# Fitting a nanobody to a helix-turn-helix protein

A protein surface that mixes aromatic, aliphatic and charged groups poses a double problem: a binder must cover the nonpolar parts without leaving the polar ones buried and unpaired. Our target, a bacterial helix-turn-helix domain-containing protein, presents such a surface to a nanobody of 125 residues.

Target sequence: MATKHLNQIDLAARWNISHRTLERWRWTGEGPRFVKLGGRVVYRLEDVEEYEREQIRASTADIPTKPAA

Starting nanobody: EVQLLESGGGEVQPGGSLRLSCAASGFSVSNGTMSWYRQAPGKQREWVSTILSFGTLVYAESVKGRFTISRDNAKNTLYLQMSSLRAEDTAVYYCAKLDPLLIFNFGRPSAYDYWGQGTLVTVKP

Modelled complex:
């Protein structure tokens, strides 16, 4: 059974961002894990979902829980 | 031009319910990351809830189980259903649209490119 994969266009549509943003993130080491297959970039759906969970957790942990004094 | 207009605020007794609406124009709510924030007098703006572009809902711990964020794509409107309201929920509530380049920075007010004018919610003591 094949693991579901997203190409760069699929992921950009999912997140409503440009594929150039994803390209920049790959250069800077940001974004989900990816695989190069013959020069093409693909993302495993499991890795995309893991990245989403990690980013949500990090963003909510960065929010102050107490008012400033 | 993007515009956000909140409504539905008012006075309510403790334990009561209200539904806030945020009518959007100039973009589609179906594809964006949008949030509710609130600001009590003399305090900083506080994150309440977010609906992410891919449909995931996130809530501040202080409102989990009491508040529900949703959107109606046909009406291009964001909602916040509030229940079991408490005095500490008294605030001006704002809806906001996240900069699409900052899709995971929803907890930072500086990441939002558009804000509504706010609607006042008062929970009586």
């Amino acid at each position: 059974m094949a693991t579901k994969h997203l190409n760069q266009i699929d992921l950009a549509a999912r997140w409503n961002i440009s594929h150039r943003t994803l390209e920049r993130w790959r250069w800077t080491g940001e974004g989900p894990r990816f695989v190069k297959l013959g020069g093409r970039v693909v993302y495993r759906l499991e890795d995309v979902e893991e990245y989403e969970r990690e980013q949500i957790r990090a963003s909510t942990a960065d929010i102050p829980t107490k008012p400033a004094a | 031009e993007v515009q956000l207009l909140e409504s539905g605020g008012g006075e309510v007794q403790p334990g009561g319910s209200l539904r806030l609406s945020c009518a959007a124009s100039g973009f589609s709510v179906s594809n964006g990351t949008m949030s509710w924030y609130r600001q009590a007098p003399g305090k900083q703006r506080e994150w309440v809830s977010t609906i992410l572009s891919f449909g995931t809902l996130v809530y501040a711990e202080s409102v989990k189980g009491r508040f529900t964020i949703s959107r109606d794509n046909a009406k291009n409107t964001l909602y916040l259903q509030m229940s079991s309201l408490r005095a500490e929920d008294t605030a001006v509530y704002y809806c906001a649209k996240l900069d699409p380049l900052l899709i995971f920075n929803f907890g930072r007010p500086s990441a939002y490119d558009y804000w509504g004018q706010g609607t006042l919610v008062t929970v009586k003591p």

Numbering runs sequentially along each chain, not by an antibody scheme, and residues belong to the binder unless assigned to the target. Structures and outcomes are computed, not measured, with each effect drawn from a comparison of predicted interfaces.

The site is mostly helical, with target N16, I17 and I63 in loops. At the start, CDR1 meets target N16, CDR2 covers target R14, W15, E52 and I56, and framework W47 rests on target T60 and I63. CDR3 reaches from target W15 to target D62, which forms a salt bridge with R108. Each mutant is made from, and compared with, the best design so far, called the incumbent.

## Mutant 1

The binder with F to I at position 54 and G to R at position 107 is predicted to underperform the incumbent. F54 in CDR2 lies against target R14, W15 and E52, while G107 in CDR3 grazes target S59 and I63. The mutant cannot be placed reliably, so either the lost ring or the added bulky cation could be responsible.

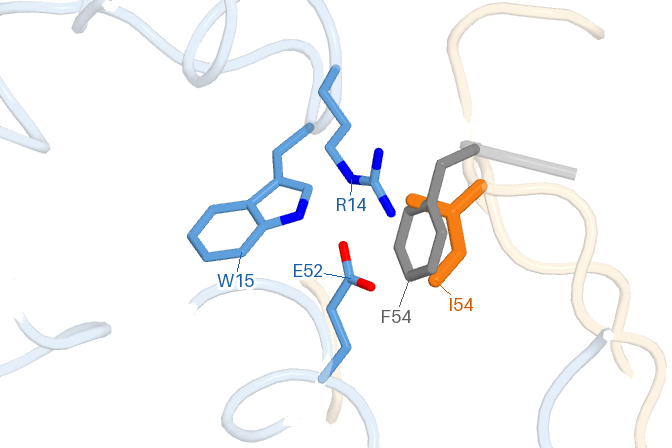
F to I at position 54 beside target R14, W15 and E52, with the old side chain gray, the new one orange and target residues blue. Throughout, dashed lines are the polar contacts of just the one model drawn; the text goes by what most predictions agree on, which may be fewer bonds.

## Mutant 2

F to E at position 104 is classified as affinity-reducing in the prediction. F104 in CDR3 sits among target W15, Y51, E52 and Q55, and its backbone hydrogen-bonds to target S59. No dependable pose emerges for the mutant. A carboxylate probably suits this site poorly, since it would have to shed water beside aromatic rings and another acid.

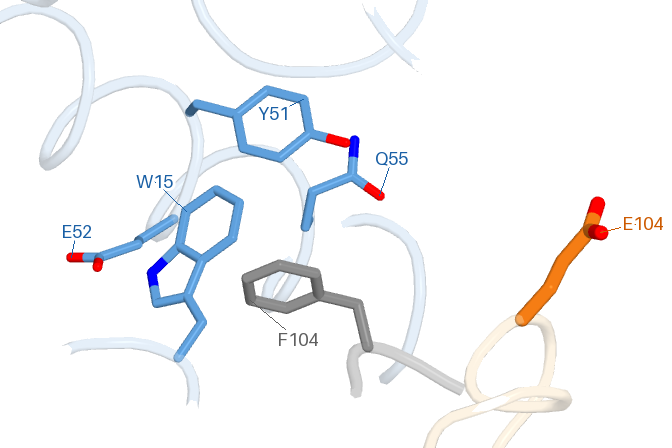
F to E at position 104, overlaid on the earlier design's pose, with target W15, Y51, E52 and Q55.

## Mutant 3

Combining F to K at position 54 with L to Y at position 101 is computed to be unfavorable for binding. L101 in CDR3 only brushes target T21, so F54 has more contacts to lose. A flexible cation may be a poor substitute for a ring beside target R14, although the mutant's placement is uncertain and neither replacement is isolated.

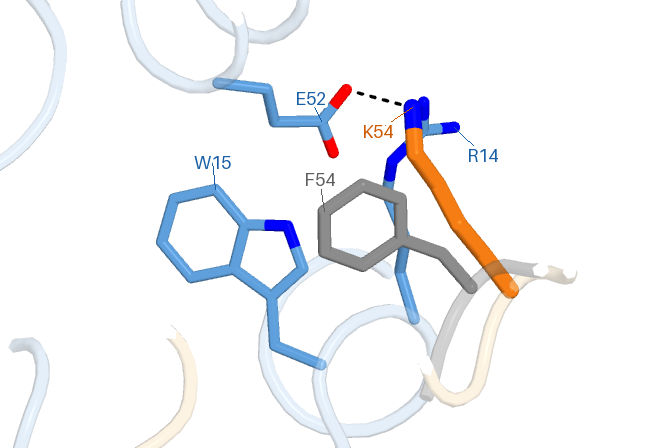
F to K at position 54, with target R14, W15 and E52.

## Mutant 4

With L to Q at position 101 and F to T at position 106, predicted target binding is diminished. F106 in CDR3 covers target I56, S59 and T60, a stretch of helix that threonine is probably too short to span. Glutamine also makes position 101 more polar. The new contacts cannot be assigned with confidence.

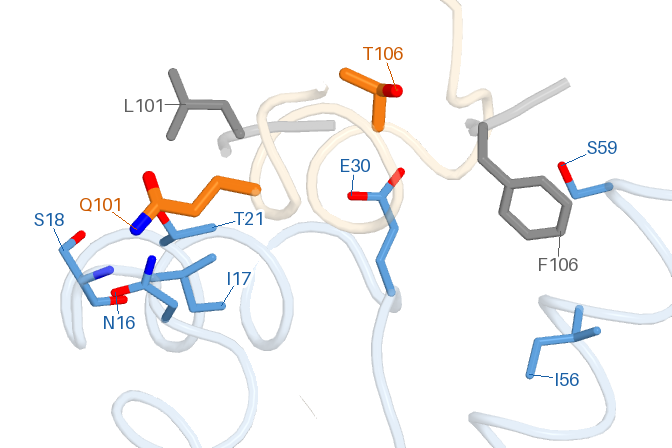
F to T at position 106 and L to Q at position 101, overlaid on the earlier pose, with target residues including T21, I56 and S59.

## Mutant 5

The binder with F to Q at position 104 and F to V at position 106 is expected to bind less well than the incumbent. Both CDR3 rings that lie along the target surface from Y51 to T60 are removed, and no reliable pose remains. An amide and a small branched side chain plausibly offer too little nonpolar surface.

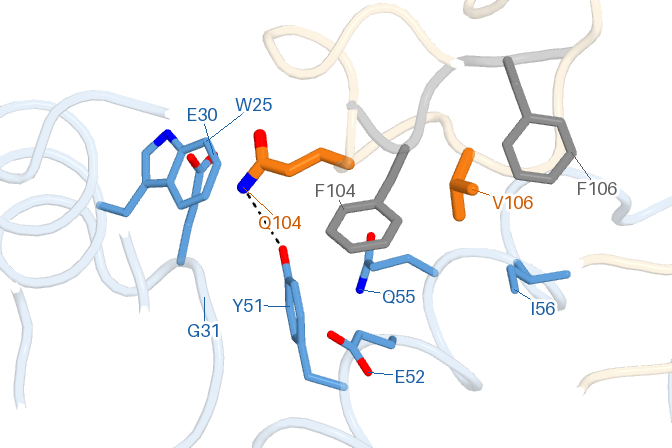
F to Q at position 104 and F to V at position 106, with target residues including Y51, E52, Q55 and I56.

## Mutant 6

S to G at position 53 with I to L at position 103 is classified as roughly affinity-neutral in the model, and the incumbent stays. In CDR3, leucine meets target W15 as isoleucine does. In CDR2, glycine has no steady contact, but S53 in this incumbent only skims target R14 and W15, so little appears to be lost.

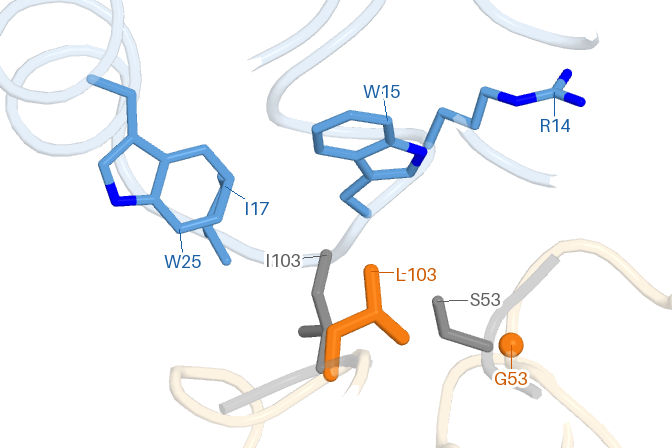
I to L at position 103 and S to G at position 53, with target R14, W15, I17 and W25.

## Mutant 7

F to S at position 104 together with N to S at position 105 is predicted to be unfavorable for binding. N105 has only a glancing contact with target S59, whereas F104 is well surrounded. The mutant's pose is unresolved, but loss of the ring is the likelier cause, in keeping with mutant 2.

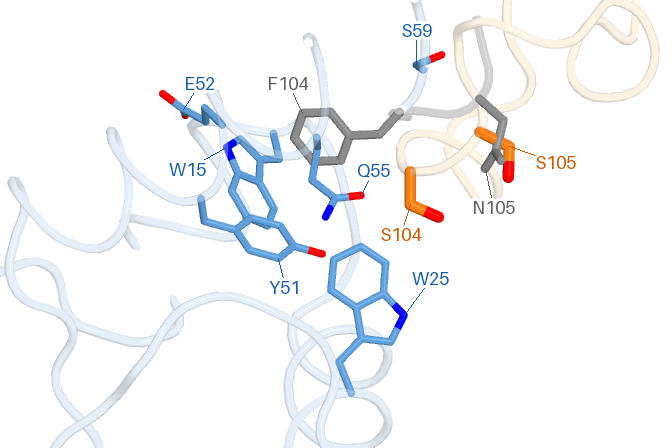
F to S at position 104 and N to S at position 105, overlaid on the earlier pose, with target residues including W15, Y51 and S59.

## Mutant 8

With I to V at position 103 and G to T at position 107, modelled target binding is enhanced, and this mutant becomes the incumbent. V103 touches target I17 as well as W15. Where glycine hardly reached the target, T107 hydrogen-bonds to the backbone of target S59 and rests against target T60 and I63. Threonine's hydroxyl and methyl groups seem well matched to this mixed patch, though this comparison cannot divide the credit.

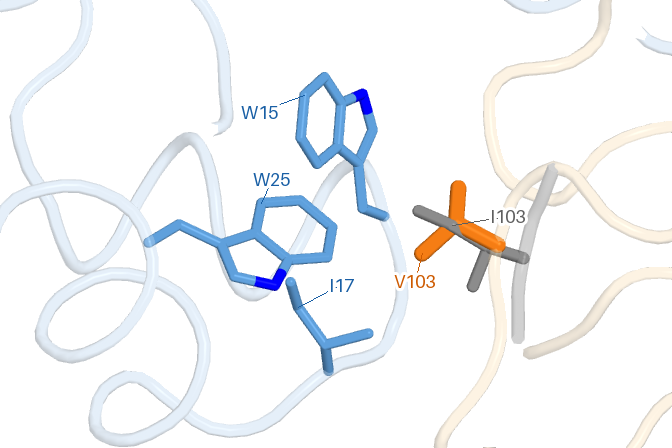
I to V at position 103, with target W15, I17 and W25.

## Mutant 9

The binder with N to T at position 31 and F to W at position 104 is predicted to outbind the incumbent, and both replacements are carried forward. T31 in CDR1 keeps the backbone hydrogen bond to target N16. W104 retains all of phenylalanine's partners, while V103 loses its close contact with target W15. The contacts alone do not explain the gain, but the larger indole may fill the same site more completely.

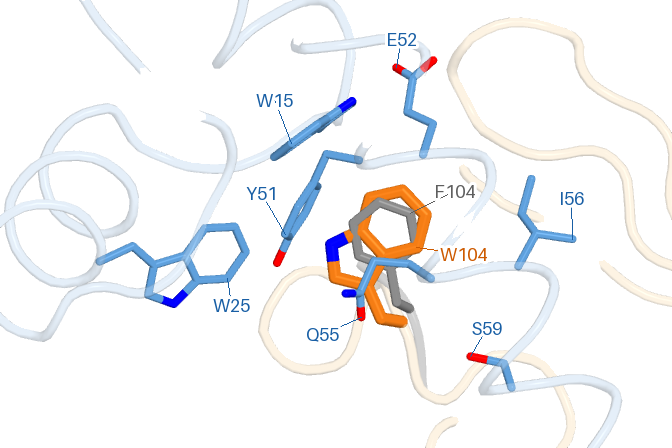
F to W at position 104, with target residues including W15, Y51, E52, Q55 and S59.

## Mutant 10

S to M at position 53 has a computed classification of affinity-reducing. In this incumbent, S53 hydrogen-bonds to the backbone of target R14 and lies against target W15. Methionine keeps only the latter contact, and a new one between T56 and target I56 does not compensate. The lost hydrogen bond is a likely cause; serine had not formed it in the design from which mutant 6 was made.

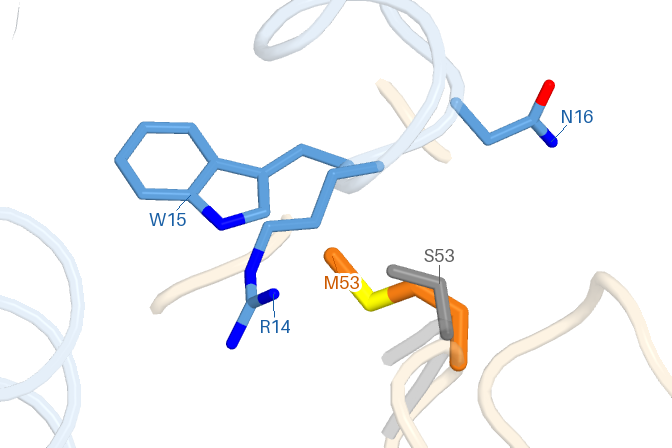
S to M at position 53, with target R14, W15 and N16.

## Mutant 11

V to I at position 103 is predicted to be favorable for binding and passes into the incumbent. Valine now only grazes target W15, I17 and W25. Isoleucine, one carbon larger, restores close contact with target W15, and L101 settles against target T21. This single replacement also suggests that T107 drove the gain in mutant 8, although the background has since changed.

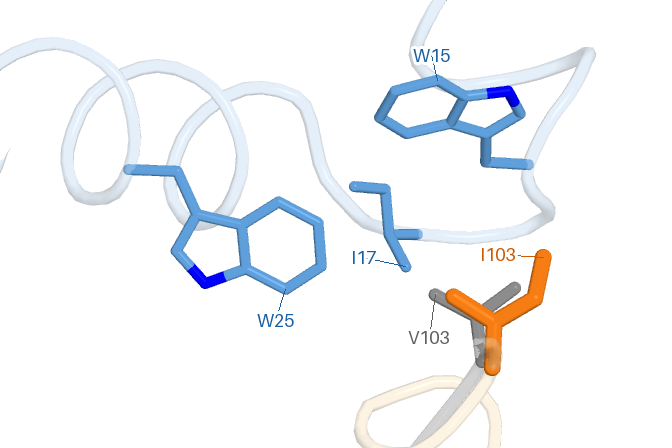
V to I at position 103, with target W15, I17 and W25.

## Mutant 12

With S to Y at position 53 and T to Q at position 107, expected target binding is greatly diminished. S53 and T107 are small hydroxyl residues that hydrogen-bond to the target backbone, at R14 and S59 respectively. Longer side chains may not fit at such close range, but there is no trustworthy pose to confirm this.

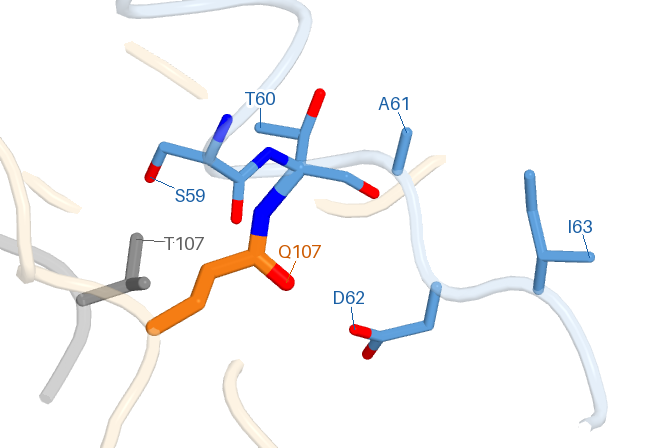
T to Q at position 107, with target S59, T60, A61, D62 and I63.

## Mutant 13

The binder with G to T at position 32 and W to Y at position 104 is predicted to fall far short of the incumbent. Tyrosine offers target W15 and Y51 a smaller ring with a polar tip. Threonine adds a branched side chain to CDR1, where glycine just reaches target N16. With the new arrangement uncertain, either could be at fault.

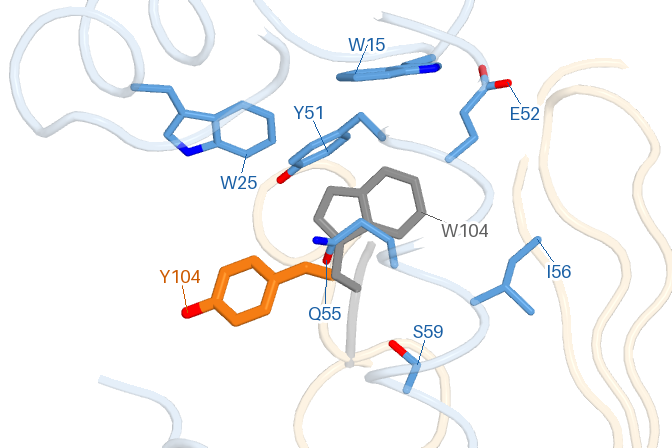
W to Y at position 104, with target residues including W15, Y51, E52 and Q55.

## Mutant 14

G to N at position 32 with L to F at position 52 is classified as affinity-enhancing in the prediction, giving a new incumbent. N32 hydrogen-bonds to target N16, while the backbone bond from T31 to that residue is lost. F52 in CDR2 takes over leucine's contact with target I56, perhaps covering it more broadly. Either replacement, or both, may supply the gain.

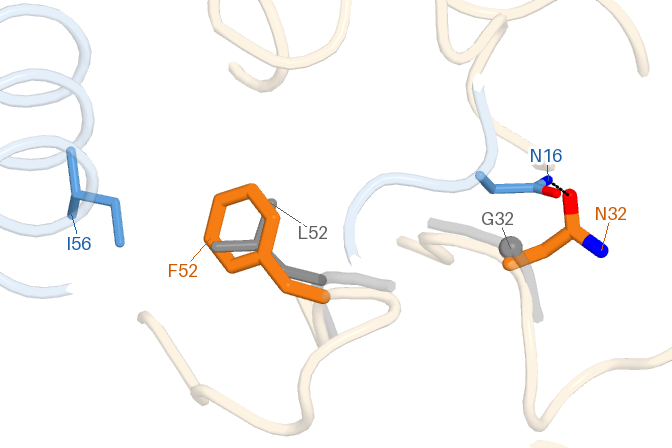
L to F at position 52 and G to N at position 32, with target N16 and I56.

## Mutant 15

F to Y at position 54 with T to F at position 56 is computed to be strongly unfavorable for binding. Tyrosine adds a hydroxyl to the ring that meets target R14, W15 and E52. Phenylalanine adds bulk where T56 scarcely reaches target I56. CDR2 may be overcrowded, but the mutant cannot be positioned well enough to tell.

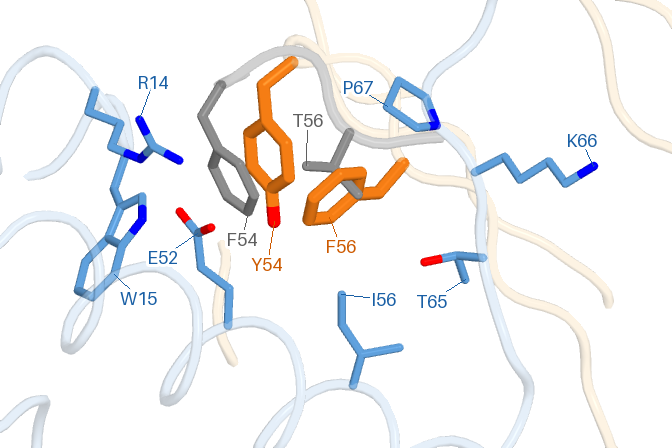
F to Y at position 54 and T to F at position 56, with target residues including R14, W15, E52 and I56.

## Mutant 16

With P to W at position 100 and T to Q at position 107, predicted target binding is sharply diminished. P100 rests on target N16, whereas tryptophan meets target I17 and S18. Q107 keeps the hydrogen bond to target S59 but leaves target I63. L101 also parts from target T21, and R108 loses its salt bridge to target D62. Such scattered losses suggest that CDR3 shifts, possibly for want of proline's rigidity.

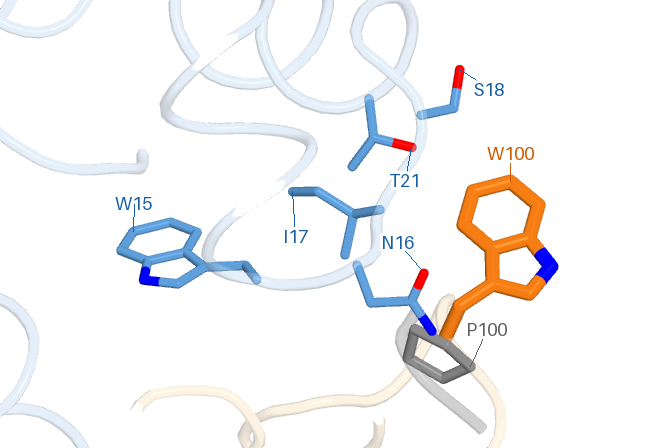
P to W at position 100, with target W15, N16, I17, S18 and T21.

## Mutant 17

The binder with S to Y at position 53 and F to Y at position 54 is expected to underperform the incumbent by a wide margin. Y53 lies against target R14 but lacks serine's hydrogen bond to its backbone. Y54 keeps phenylalanine's partners, and T31 regains its backbone bond to target N16. The lost bond echoes mutant 10, though a cost from the Y54 hydroxyl cannot be excluded.

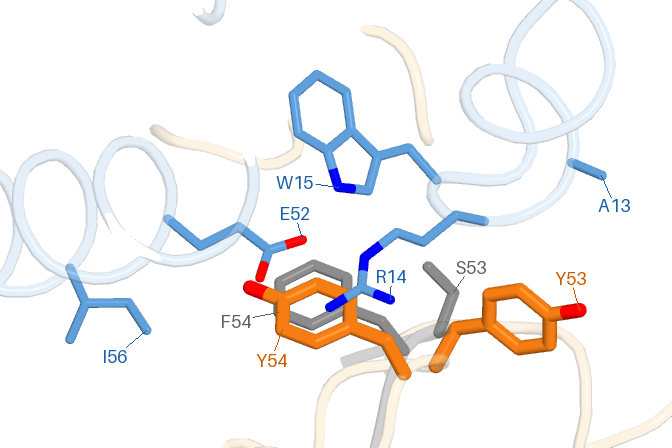
F to Y at position 54 and S to Y at position 53, with target A13, R14, W15, E52 and I56.

## Mutant 18

T to N at position 31 with F to K at position 54 is classified as strongly affinity-reducing in the model. T31 makes only slight contact with target N16, and asparagine occupied this position at the start. Although no secure pose is obtained, suspicion falls on lysine, which removes the ring from target W15 and would bring positive charge near target R14.

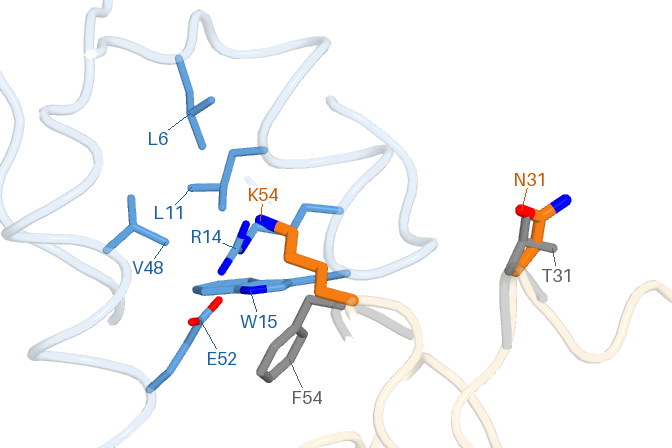
F to K at position 54 and T to N at position 31, overlaid on the earlier pose, with target residues including R14, W15 and E52.

## The resulting design

Mutant 14 is the best of the series. Its interface is modelled with confidence, and its predicted binding is far better than that of the start. It carries N to T at position 31, G to N at position 32, L to F at position 52, F to W at position 104 and G to T at position 107.

Final nanobody: EVQLLESGGGEVQPGGSLRLSCAASGFSVSTNTMSWYRQAPGKQREWVSTIFSFGTLVYAESVKGRFTISRDNAKNTLYLQMSSLRAEDTAVYYCAKLDPLLIWNFTRPSAYDYWGQGTLVTVKP

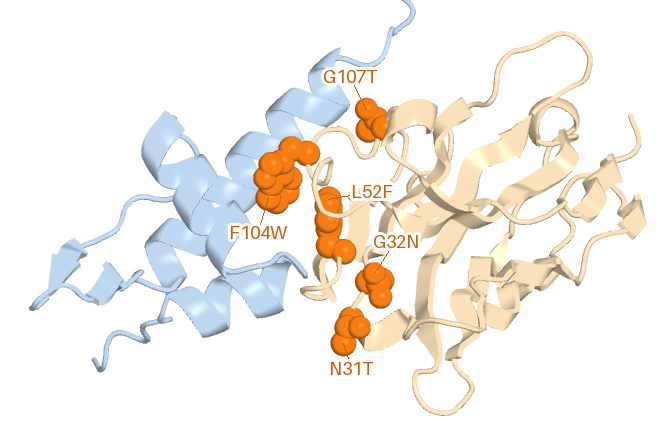
The whole final complex, with the target pale blue, the binder pale orange and side chains that differ from the start as orange spheres.

## What this target asks of a binder

The predictions favor broad nonpolar side chains against the helices: W104 among target W15, Y51, E52 and Q55, F54 against target R14, W15 and E52, and F52 and F106 at target I56. Alongside W104, position 103 is better served by isoleucine than by valine.

Around these, they favor compact polar residues, with S53 and T107 bonding to the target backbone and N32 to target N16. The best design also keeps W47, V58, P100 and L101 in contact with the target, along with the R108 salt bridge.

They disfavor glutamate at position 104 and methionine at position 53, each tested alone. Paired replacements argue, less decisively, against removing the rings at positions 54, 104 and 106, placing tyrosine at 53, 54 or 104, and putting long or bulky side chains at 100 or 107.